# Side-chain recognition between a minibinder and a flavin oxidoreductase

The target is a flavin oxidoreductase from the Terrabacteria group; the sequence shown may represent one domain of it.

Target sequence: MDEAALDVRELRNCFGRFATGVTVVTCAHEQGKHGFTANSFTSVSLDPPLVLVSVDRRTRALPFLKDNHFTINMLKEEQRSVAMHFAGKPETNPPFEWEGTRVKNSLAYIECEPWAEYDGGDHVLIVGKVKKFDYHDGVPLGFYSGNFSKVEPL

Starting minibinder, 89 residues: GAEERVLAFLELLEEKGVDIDEFVALLHIKFGSNIFDYYEPPGAEESSNLEEGEKYSKRDDLKANIEFLSDFSEEELEEELEDYLESQQ

The two are predicted to dock like this:
């Protein structure tokens, strides 16, 4: 494979053609609660029940995901401000409430114990084993080509 | 170096009236590289007795923005800015 000529910006644009939902990954430990917005969620397995997020090695919450239970909170379309709050535009009056370690009123949540970590280059693939989950009626918040998007049935 | 290039770019964003936090937050999501970590010290949800000044500092946000944006060349940043401005119309 020829590795010398890849245009990283074009590769990032190519990745953006894959529409995703939006999640906030949260965890708690003795020193407090952490959260960050991510669109790298994927389901992995039902037996055992595993999920995955790809996390930048510079993400400050990363050490806590390795040693603590963490929650994947899937956002509804009306929770764009929550996604932005956890992506680097925090608000003085946060646009969410905690429910334990969950983001209250999310479309779905998946509480995980750490299962495994794999080298993903400049990222770490964090695999969690599902311990508890729920989901609710609503319309997901989408993300496509660098922007939030509506998700509608065809 | 990279820091000086990024600081110049941040000044450009200000000159154009771009909300820097919004611009960077969208890039974090777009590139799956959200290094921002919202941190809340213990007890905030249970009581109003905690001091308010311990959540984070704006200086940490600037440092994080410089670190993240240093991954991009000047040309890449200009292209991302153009894409952002078009999306705002």
């Amino acid at each position: 494979m020829d590795e010398a000529a890849l245009d990283v910006r074009e590769l990032r644009n190519c990745f953006g053609r894959f529409a995703t939902g939006v999640t906030v990954v949260t965890c708690a430990h003795e020193q407090g609660k952490h959260g960050f917005t991510a669109n790298s969620f994927t389901s992995v397995s039902l037996d055992p029940p595993l999920v995955l997020v790809s996390v930048d090695r510079r993400t400050r919450a990363l050490p806590f995901l390795k040693d603590n239970h963490f929650t994947i909170n899937m956002l509804k379309e009306e929770q764009r401000s929550v996604a932005m709050h956890f992506a680097g535009k925090p608000e003085t009056n946060p646009p969410f409430e905690w429910e334990g370690t969950r983001v209250k009123n999310s479309l779905a949540y998946i509480e995980c114990e750490p299962w495994a970590e794999y080298d993903g280059g400049d990222h770490v693939l964090i695999v969690g084993k599902v311990k508890k989950f729920d989901y609710h009626d609503g319309v997901p918040l989408g993300f496509y080509s660098g922007n939030f998007s509506k998700v509608e049935p065809l | 170096g990279a820091e000086e290039r990024v600081l110049a770019f941040l000044e450009l964003l200000e000159e154009k009236g771009v909300d820097i936090d919004e611009f960077v937050a969208l890039l974090h999501i777009k590139f799956g590289s959200n290094i921002f970590d919202y941190y809340e010290p213990p007890g905030a949800e249970e009581s109003s007795n905690l001091e308010e000044g311990e959540k984070y500092s704006k200086r940490d946000d600037l440092k994080a923005n410089i670190e993240f944006l240093s991954d991009f060349s000047e040309e890449e940043l200009e292209e991302e800015l153009e894409d952002y401005l078009e999306s705002q119309q």

The target's site combines a strand edge at Lys33 to Gly35, a nonpolar surface including Met84, Ala87, Phe143 and Phe148, and a loop around Pro90. Arg9, Arg12, Arg58, Arg60, Arg80 and Lys89 supply positive charge. The binder lays its second helix on the nonpolar surface, then continues through a loop into a short strand that pairs with the target's edge.

All structures and binding outcomes described here come from a prediction model, not from measurement. Each trial edits the best binder so far, called the parent sequence, and is compared with it.

## Trial 1: Ile35 to Leu and Glu40 to Tyr

Binder Ile35, in the loop, rests against target Asp56 and Arg58. Binder Glu40, in the strand, pairs with the backbone of target Lys33 and hydrogen-bonds to Trp98. Predicted binding is about the same, and neither edit is kept. The leucine retains contact with Arg58, while the tyrosine preserves the pairing and hydrogen-bonds to target His85, perhaps trading one useful interaction for another.

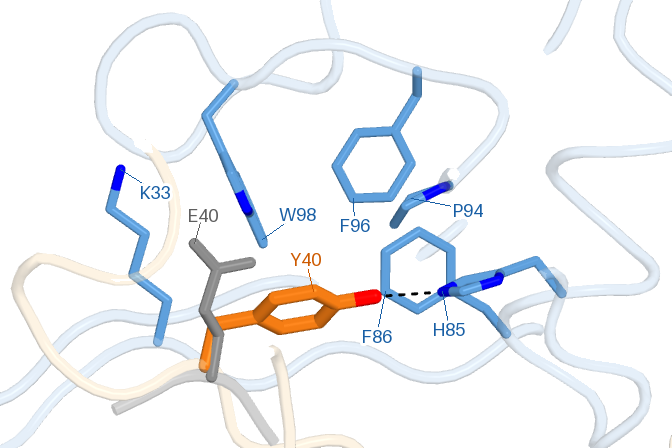
Glu40 to Tyr, with the old side chain gray, the new one orange, and target residues including Lys33, His85 and Trp98 blue. The close-ups each come from a single predicted structure, whose polar contacts are dashed; some don't hold up in repeat predictions, and the text doesn't count them.

## Trial 2: Asp61 to Val

Asp61, in the binder's third helix, has no lasting contact with the target. The variant is predicted to bind more tightly and becomes the parent sequence. Valine meets target Pro90, whose nonpolar ring probably suits a compact hydrocarbon better than a carboxylate.

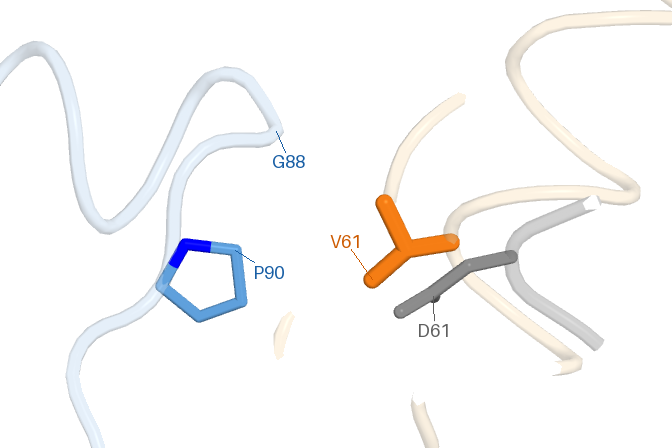
Asp61 to Val beside target Gly88 and Pro90.

## Trial 3: Asp71 to Trp

Asp71, also in the binder's third helix, forms a salt bridge with target Arg58. With tryptophan, the design is predicted to bind more weakly, so aspartate stays. The indole lies against Arg58, but this apparently does not repay the lost charge pairing.

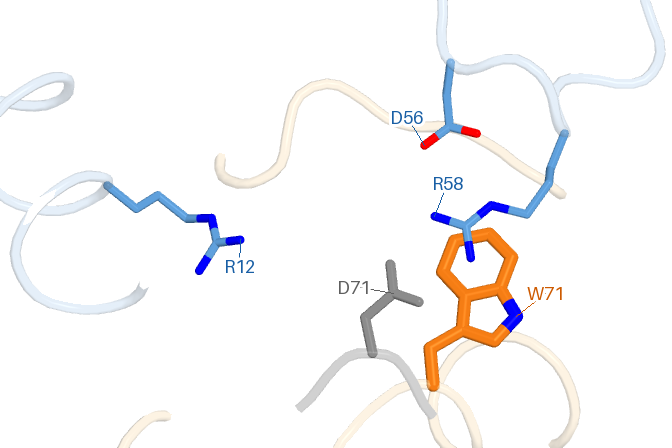
Asp71 to Trp with target Arg12, Asp56 and Arg58.

## Trial 4: Asp37 to Asn and Lys55 to Tyr

Binder loop residue Asp37 hydrogen-bonds to target His34 and touches Arg60 and Ala61; Lys55, in the third helix, only grazes target Pro94. The pair is predicted to bind more weakly and is dropped. Asparagine keeps the same contacts, and tyrosine finds no regular partner. Removing a negative charge near Arg60 may matter, though the trial cannot separate the edits.

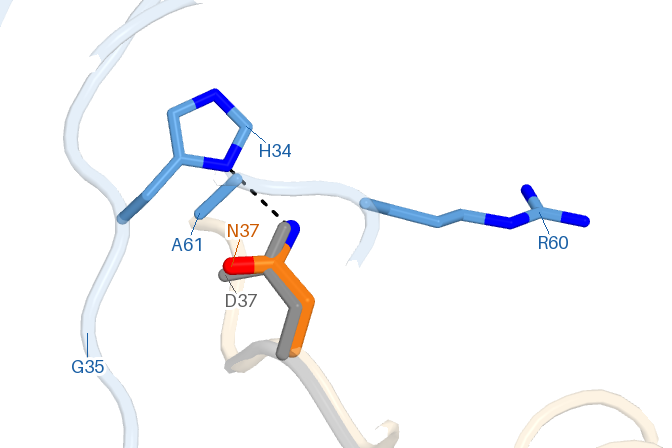
Asp37 to Asn among target His34, Gly35, Arg60 and Ala61.

## Trial 5: Ile29 to Phe and Glu40 to Lys

Ile29, in the binder's second helix, sits among target Thr37, Asn39, Ala87, Phe143 and Phe148, while binder Glu40 engages target Lys33 and Trp98. This variant is predicted to bind far more weakly and is set aside. The binder shifts position: phenylalanine reaches target Val22 and Ala38 but leaves Ala87, and lysine loses the glutamate's contacts, backbone pairing included. Crowding, charge reversal or both could be responsible.

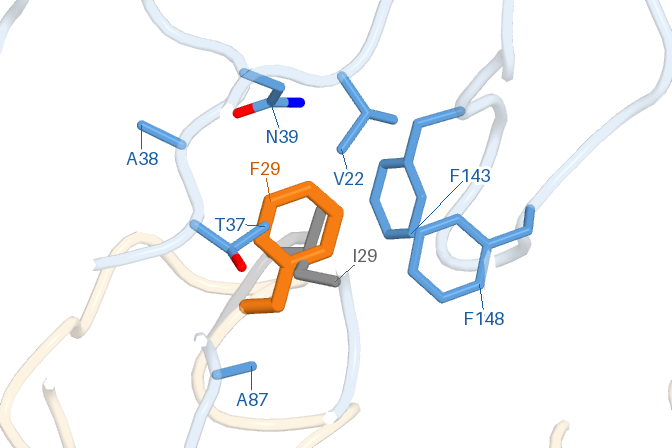
Ile29 to Phe with target residues including Val22, Thr37, Phe143 and Phe148.

## Trial 6: Leu26 to Met

Binder Leu26, in the second helix, lies against target Met84 and Phe148. The edit leaves predicted binding essentially unchanged, and leucine remains. Methionine touches the same residues, suggesting that either similarly sized nonpolar side chain serves.

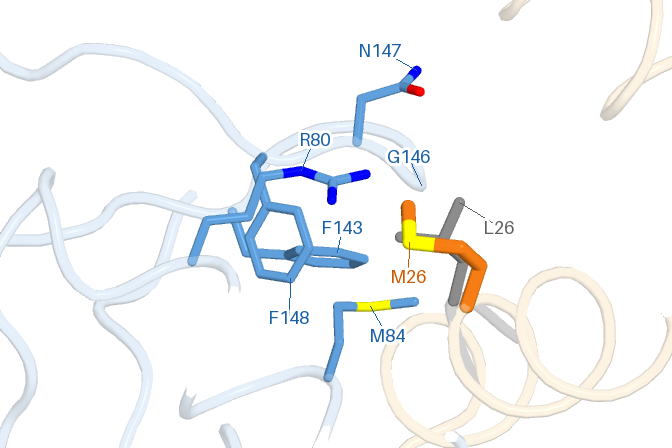
Leu26 to Met near target Met84 and Phe148.

## Trial 7: Ser57 to Leu

Ser57, in the binder's third helix, makes no persistent target contact. The leucine variant is predicted to bind more tightly and is carried forward. It reaches target Pro90 and Thr92, probably extending the nonpolar patch formed by binder Val61 one helical turn away. Binder Asp37 also gains a salt bridge with target Arg60.

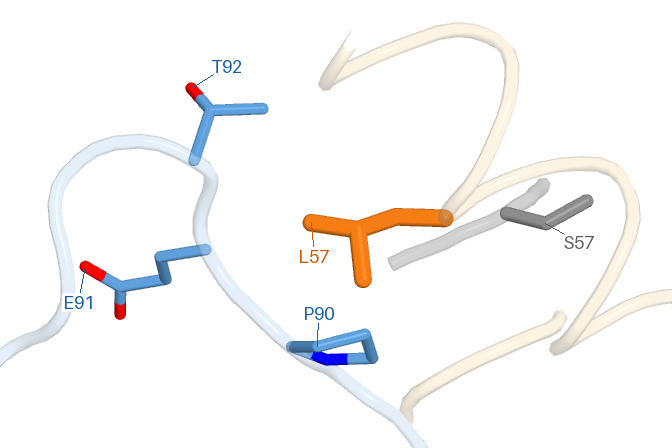
Ser57 to Leu beside target Pro90, Glu91 and Thr92.

## Trial 8: Tyr38 to Ser and Gly53 to Gln

Binder strand residue Tyr38 pairs with the backbone of target Gly35 and contacts His85, Phe86 and Phe96. Binder Gly53, in the third helix, brushes target Thr92. The edited design is predicted to bind more weakly, leaving the parent sequence in place. Serine keeps the pairing and the Phe86 contact and hydrogen-bonds to His85; glutamine has no stable partner. Lost aromatic packing is a plausible cause, although neither edit is tested alone.

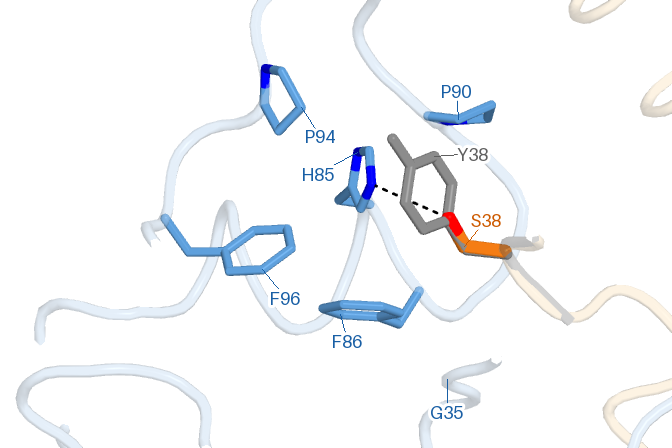
Tyr38 to Ser with target Gly35, His85, Phe86 and Phe96.

## Trial 9: Val61 to Tyr

Binder Val61 rests on target Pro90. With tyrosine there, the binder is predicted to bind far more weakly, and valine is retained. The ring still touches Pro90, but binder Asp37 loses its salt bridge and backbone hydrogen bond to target Arg60. Since valine outperforms both aspartate and tyrosine, the position seems to favor a small nonpolar group, with extra bulk disturbing the binder's loop.

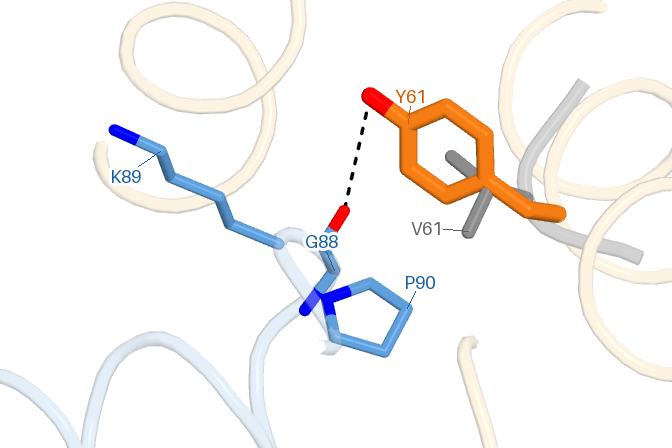
Val61 to Tyr beside target Gly88, Lys89 and Pro90.

## Trial 10: Glu22 to Lys

Glu22, in the binder's second helix, forms salt bridges with target Arg80 and Lys89 and touches Met84. Predicted binding hardly changes, and the edit is not adopted. Lysine keeps only the Met84 contact, so these bridges appear to contribute little, perhaps because water competes for the charges.

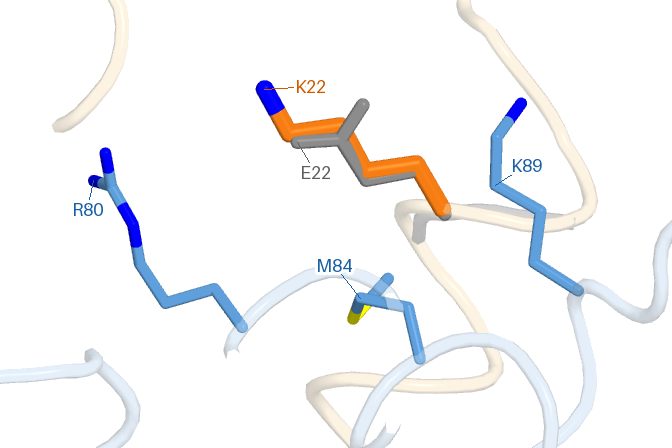
Glu22 to Lys with target Arg80, Met84 and Lys89.

## Trial 11: Ile29 to Val

Binder Ile29 contacts target Thr37, Asn39, Ala87, Phe143 and Phe148. The valine variant is predicted to bind about as tightly, and isoleucine stays. Valine reaches only Asn39 and Phe143, which suggests that this recess tolerates being slightly underfilled.

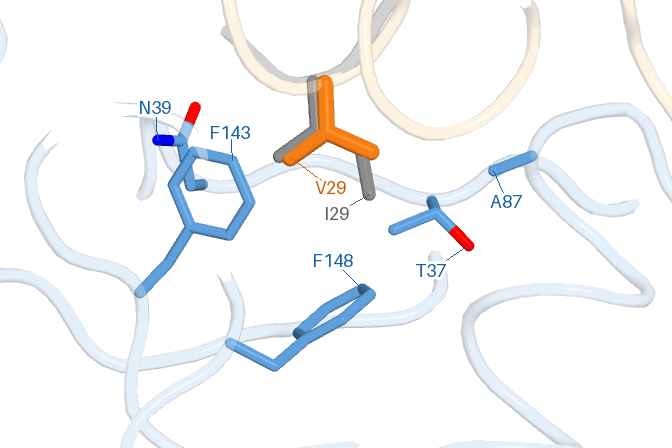
Ile29 to Val among target Thr37, Asn39, Ala87, Phe143 and Phe148.

## Trial 12: Gln88 to Leu

Gln88, in the binder's fourth helix, has no consistent target partner. Predicted binding stays level, and the parent sequence stands. Leucine does not engage the target either, which probably explains the indifference.

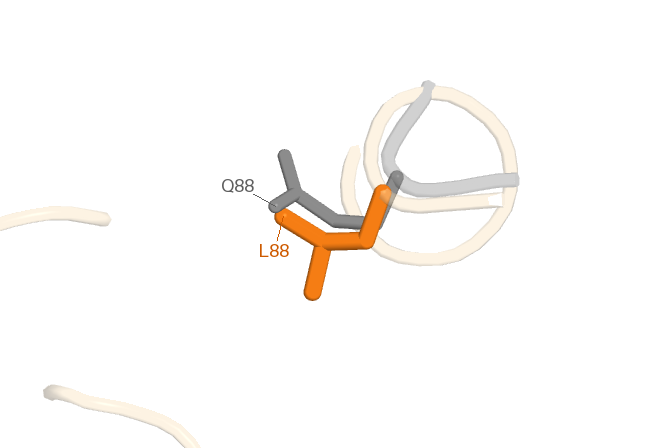
Gln88 to Leu, with no target residue near enough to draw.

## Trial 13: Asn34 to Phe

Binder loop residue Asn34 hydrogen-bonds to the backbones of target Thr37 and Phe86, while its own backbone bonds to Thr59. The variant is predicted to bind more weakly and is discarded. Phenylalanine keeps the Thr59 bond and nestles against target Phe36, Thr37, Ala38 and Val55. That packing apparently cannot replace an amide that satisfies polar backbone groups.

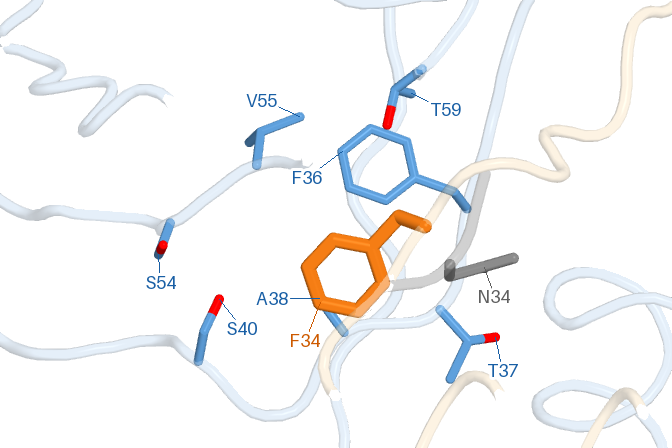
Asn34 to Phe with target residues including Phe36, Thr37, Val55 and Thr59.

## Trial 14: Asp19 to Arg and Glu80 to Arg

Binder Asp19, in a loop, forms a salt bridge with target Lys89; binder Glu80, in the fourth helix, forms one with target Arg12. With both charges reversed, the design is predicted to bind far more weakly, and both acids stay. The new Arg19 sits close to the like-charged Lys89, and binder Arg80 hydrogen-bonds to target Asn13. Lost bridges and repulsion from this basic site are likely causes, though each edit's share is unknown.

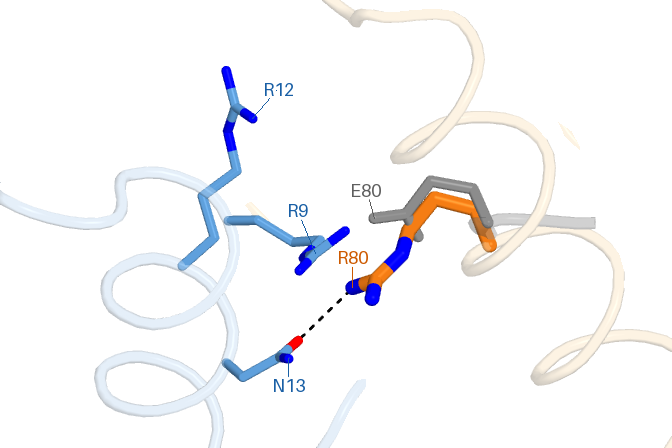
Glu80 to Arg facing target Arg9, Arg12 and Asn13.

## Trial 15: Glu22 to Asp and Phe31 to Trp

In the binder's second helix, Glu22 contacts target Arg80, Met84 and Lys89, and Phe31 leans on target Arg12. The prediction shows no clear change in binding, so neither edit is kept. Aspartate retains only the Lys89 bridge, while tryptophan adds contact with target Val8 and Arg9. The effects may be small or may cancel.

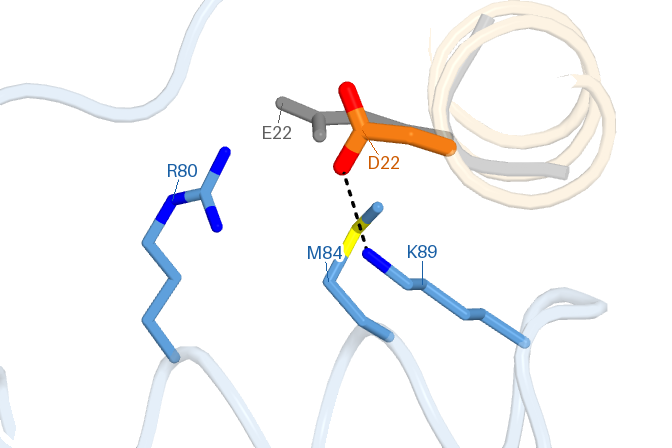
Glu22 to Asp near target Arg80, Met84 and Lys89.

## Trial 16: Lys30 to Tyr

Binder Lys30, in the second helix, touches target Gly146 and the similarly charged Arg12. The tyrosine variant is predicted to bind comparably and is not taken forward. It removes the charge clash, hydrogen-bonds to target Asn13 and spreads onto Gly16, Phe143 and Ser145. Binder His28 loses its hydrogen bond to target Ala87, possibly offsetting those gains.

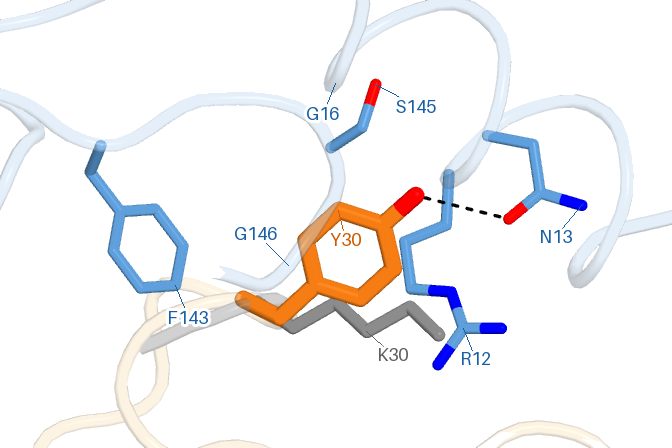
Lys30 to Tyr with target Arg12, Asn13, Phe143 and Gly146.

## Trial 17: Ile35 to Trp and Pro42 to Ala

In the loops flanking the binder's strand, Ile35 touches target Asp56 and Arg58, and Pro42 touches target Gln31 and Gly32. The combination is predicted to bind more weakly and is dropped. Tryptophan contacts target Arg58 and Thr59, alanine makes a backbone hydrogen bond with Gln31, and binder Phe36 loses contact with target Phe86 and Ala87. Added bulk or the loss of proline's rigidity may unsettle this segment.

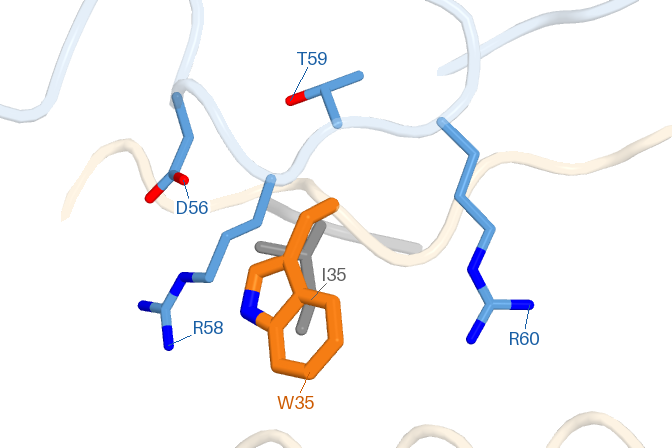
Ile35 to Trp beside target Asp56, Arg58, Thr59 and Arg60.

## Trial 18: Phe31 to Thr and Gly53 to Phe

Binder Phe31 lies against target Arg12, and binder Gly53 scarcely reaches target Thr92. This variant is predicted to bind more tightly, and both edits are kept. Threonine still touches Arg12, and the new phenylalanine only skims Thr92, so the direct contacts do not explain the gain. Elsewhere, binder Tyr56 gains a hydrogen bond to target Arg60, and binder Asp37 to the backbone of target Ala61. The benefit may be indirect and cannot be assigned to either edit.

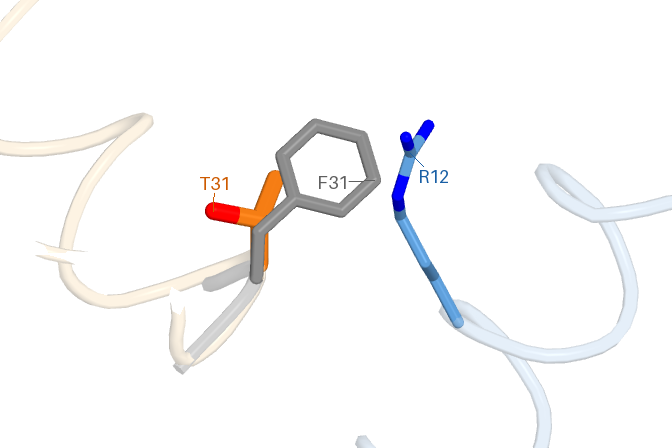
Phe31 to Thr beside target Arg12.

## What the target favors

The best design is that of trial 18, carrying Phe31 to Thr, Gly53 to Phe, Ser57 to Leu and Asp61 to Val. It is predicted to bind far more tightly than the starting binder, and its interface is modelled with confidence.

Final sequence: GAEERVLAFLELLEEKGVDIDEFVALLHIKTGSNIFDYYEPPGAEESSNLEEFEKYLKRDVLKANIEFLSDFSEEELEEELEDYLESQQ

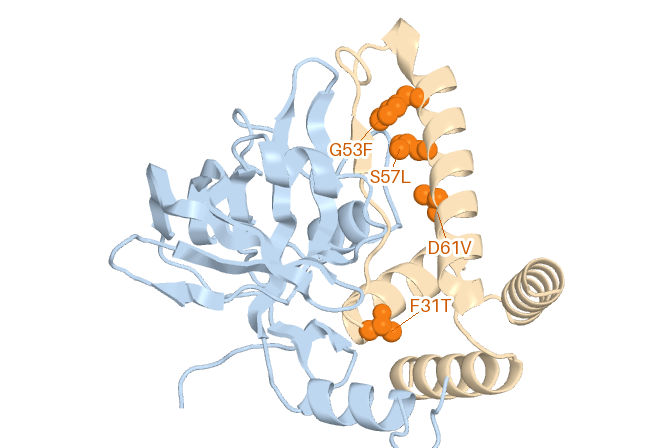
The final complex, with the target pale blue, the binder pale orange, and side chains that differ from the start as orange spheres.

The predictions favor aliphatic side chains against target Pro90: leucine at binder position 57 and compact valine at 61. In the binder's loop and strand, they favor Asn34 for hydrogen bonds to the target's backbone and, on evidence from paired edits, acidic Asp37 and aromatic Tyr38. Binder Thr31 and Phe53 are supported only as a pair. The second helix covers the nonpolar surface with medium-sized side chains, accepting leucine or methionine at 26 and isoleucine or valine at 29.

Acids generally suit the target's basic residues, most clearly binder Asp71 opposite target Arg58, although binder position 22 tolerates charge reversal. The predictions argue against reversing binder charges at 19 and 80 together, combining Phe29 with Lys40 or Trp35 with Ala42, and placing bulky aromatics at 34, 61 or 71, even where the ring still touches the target.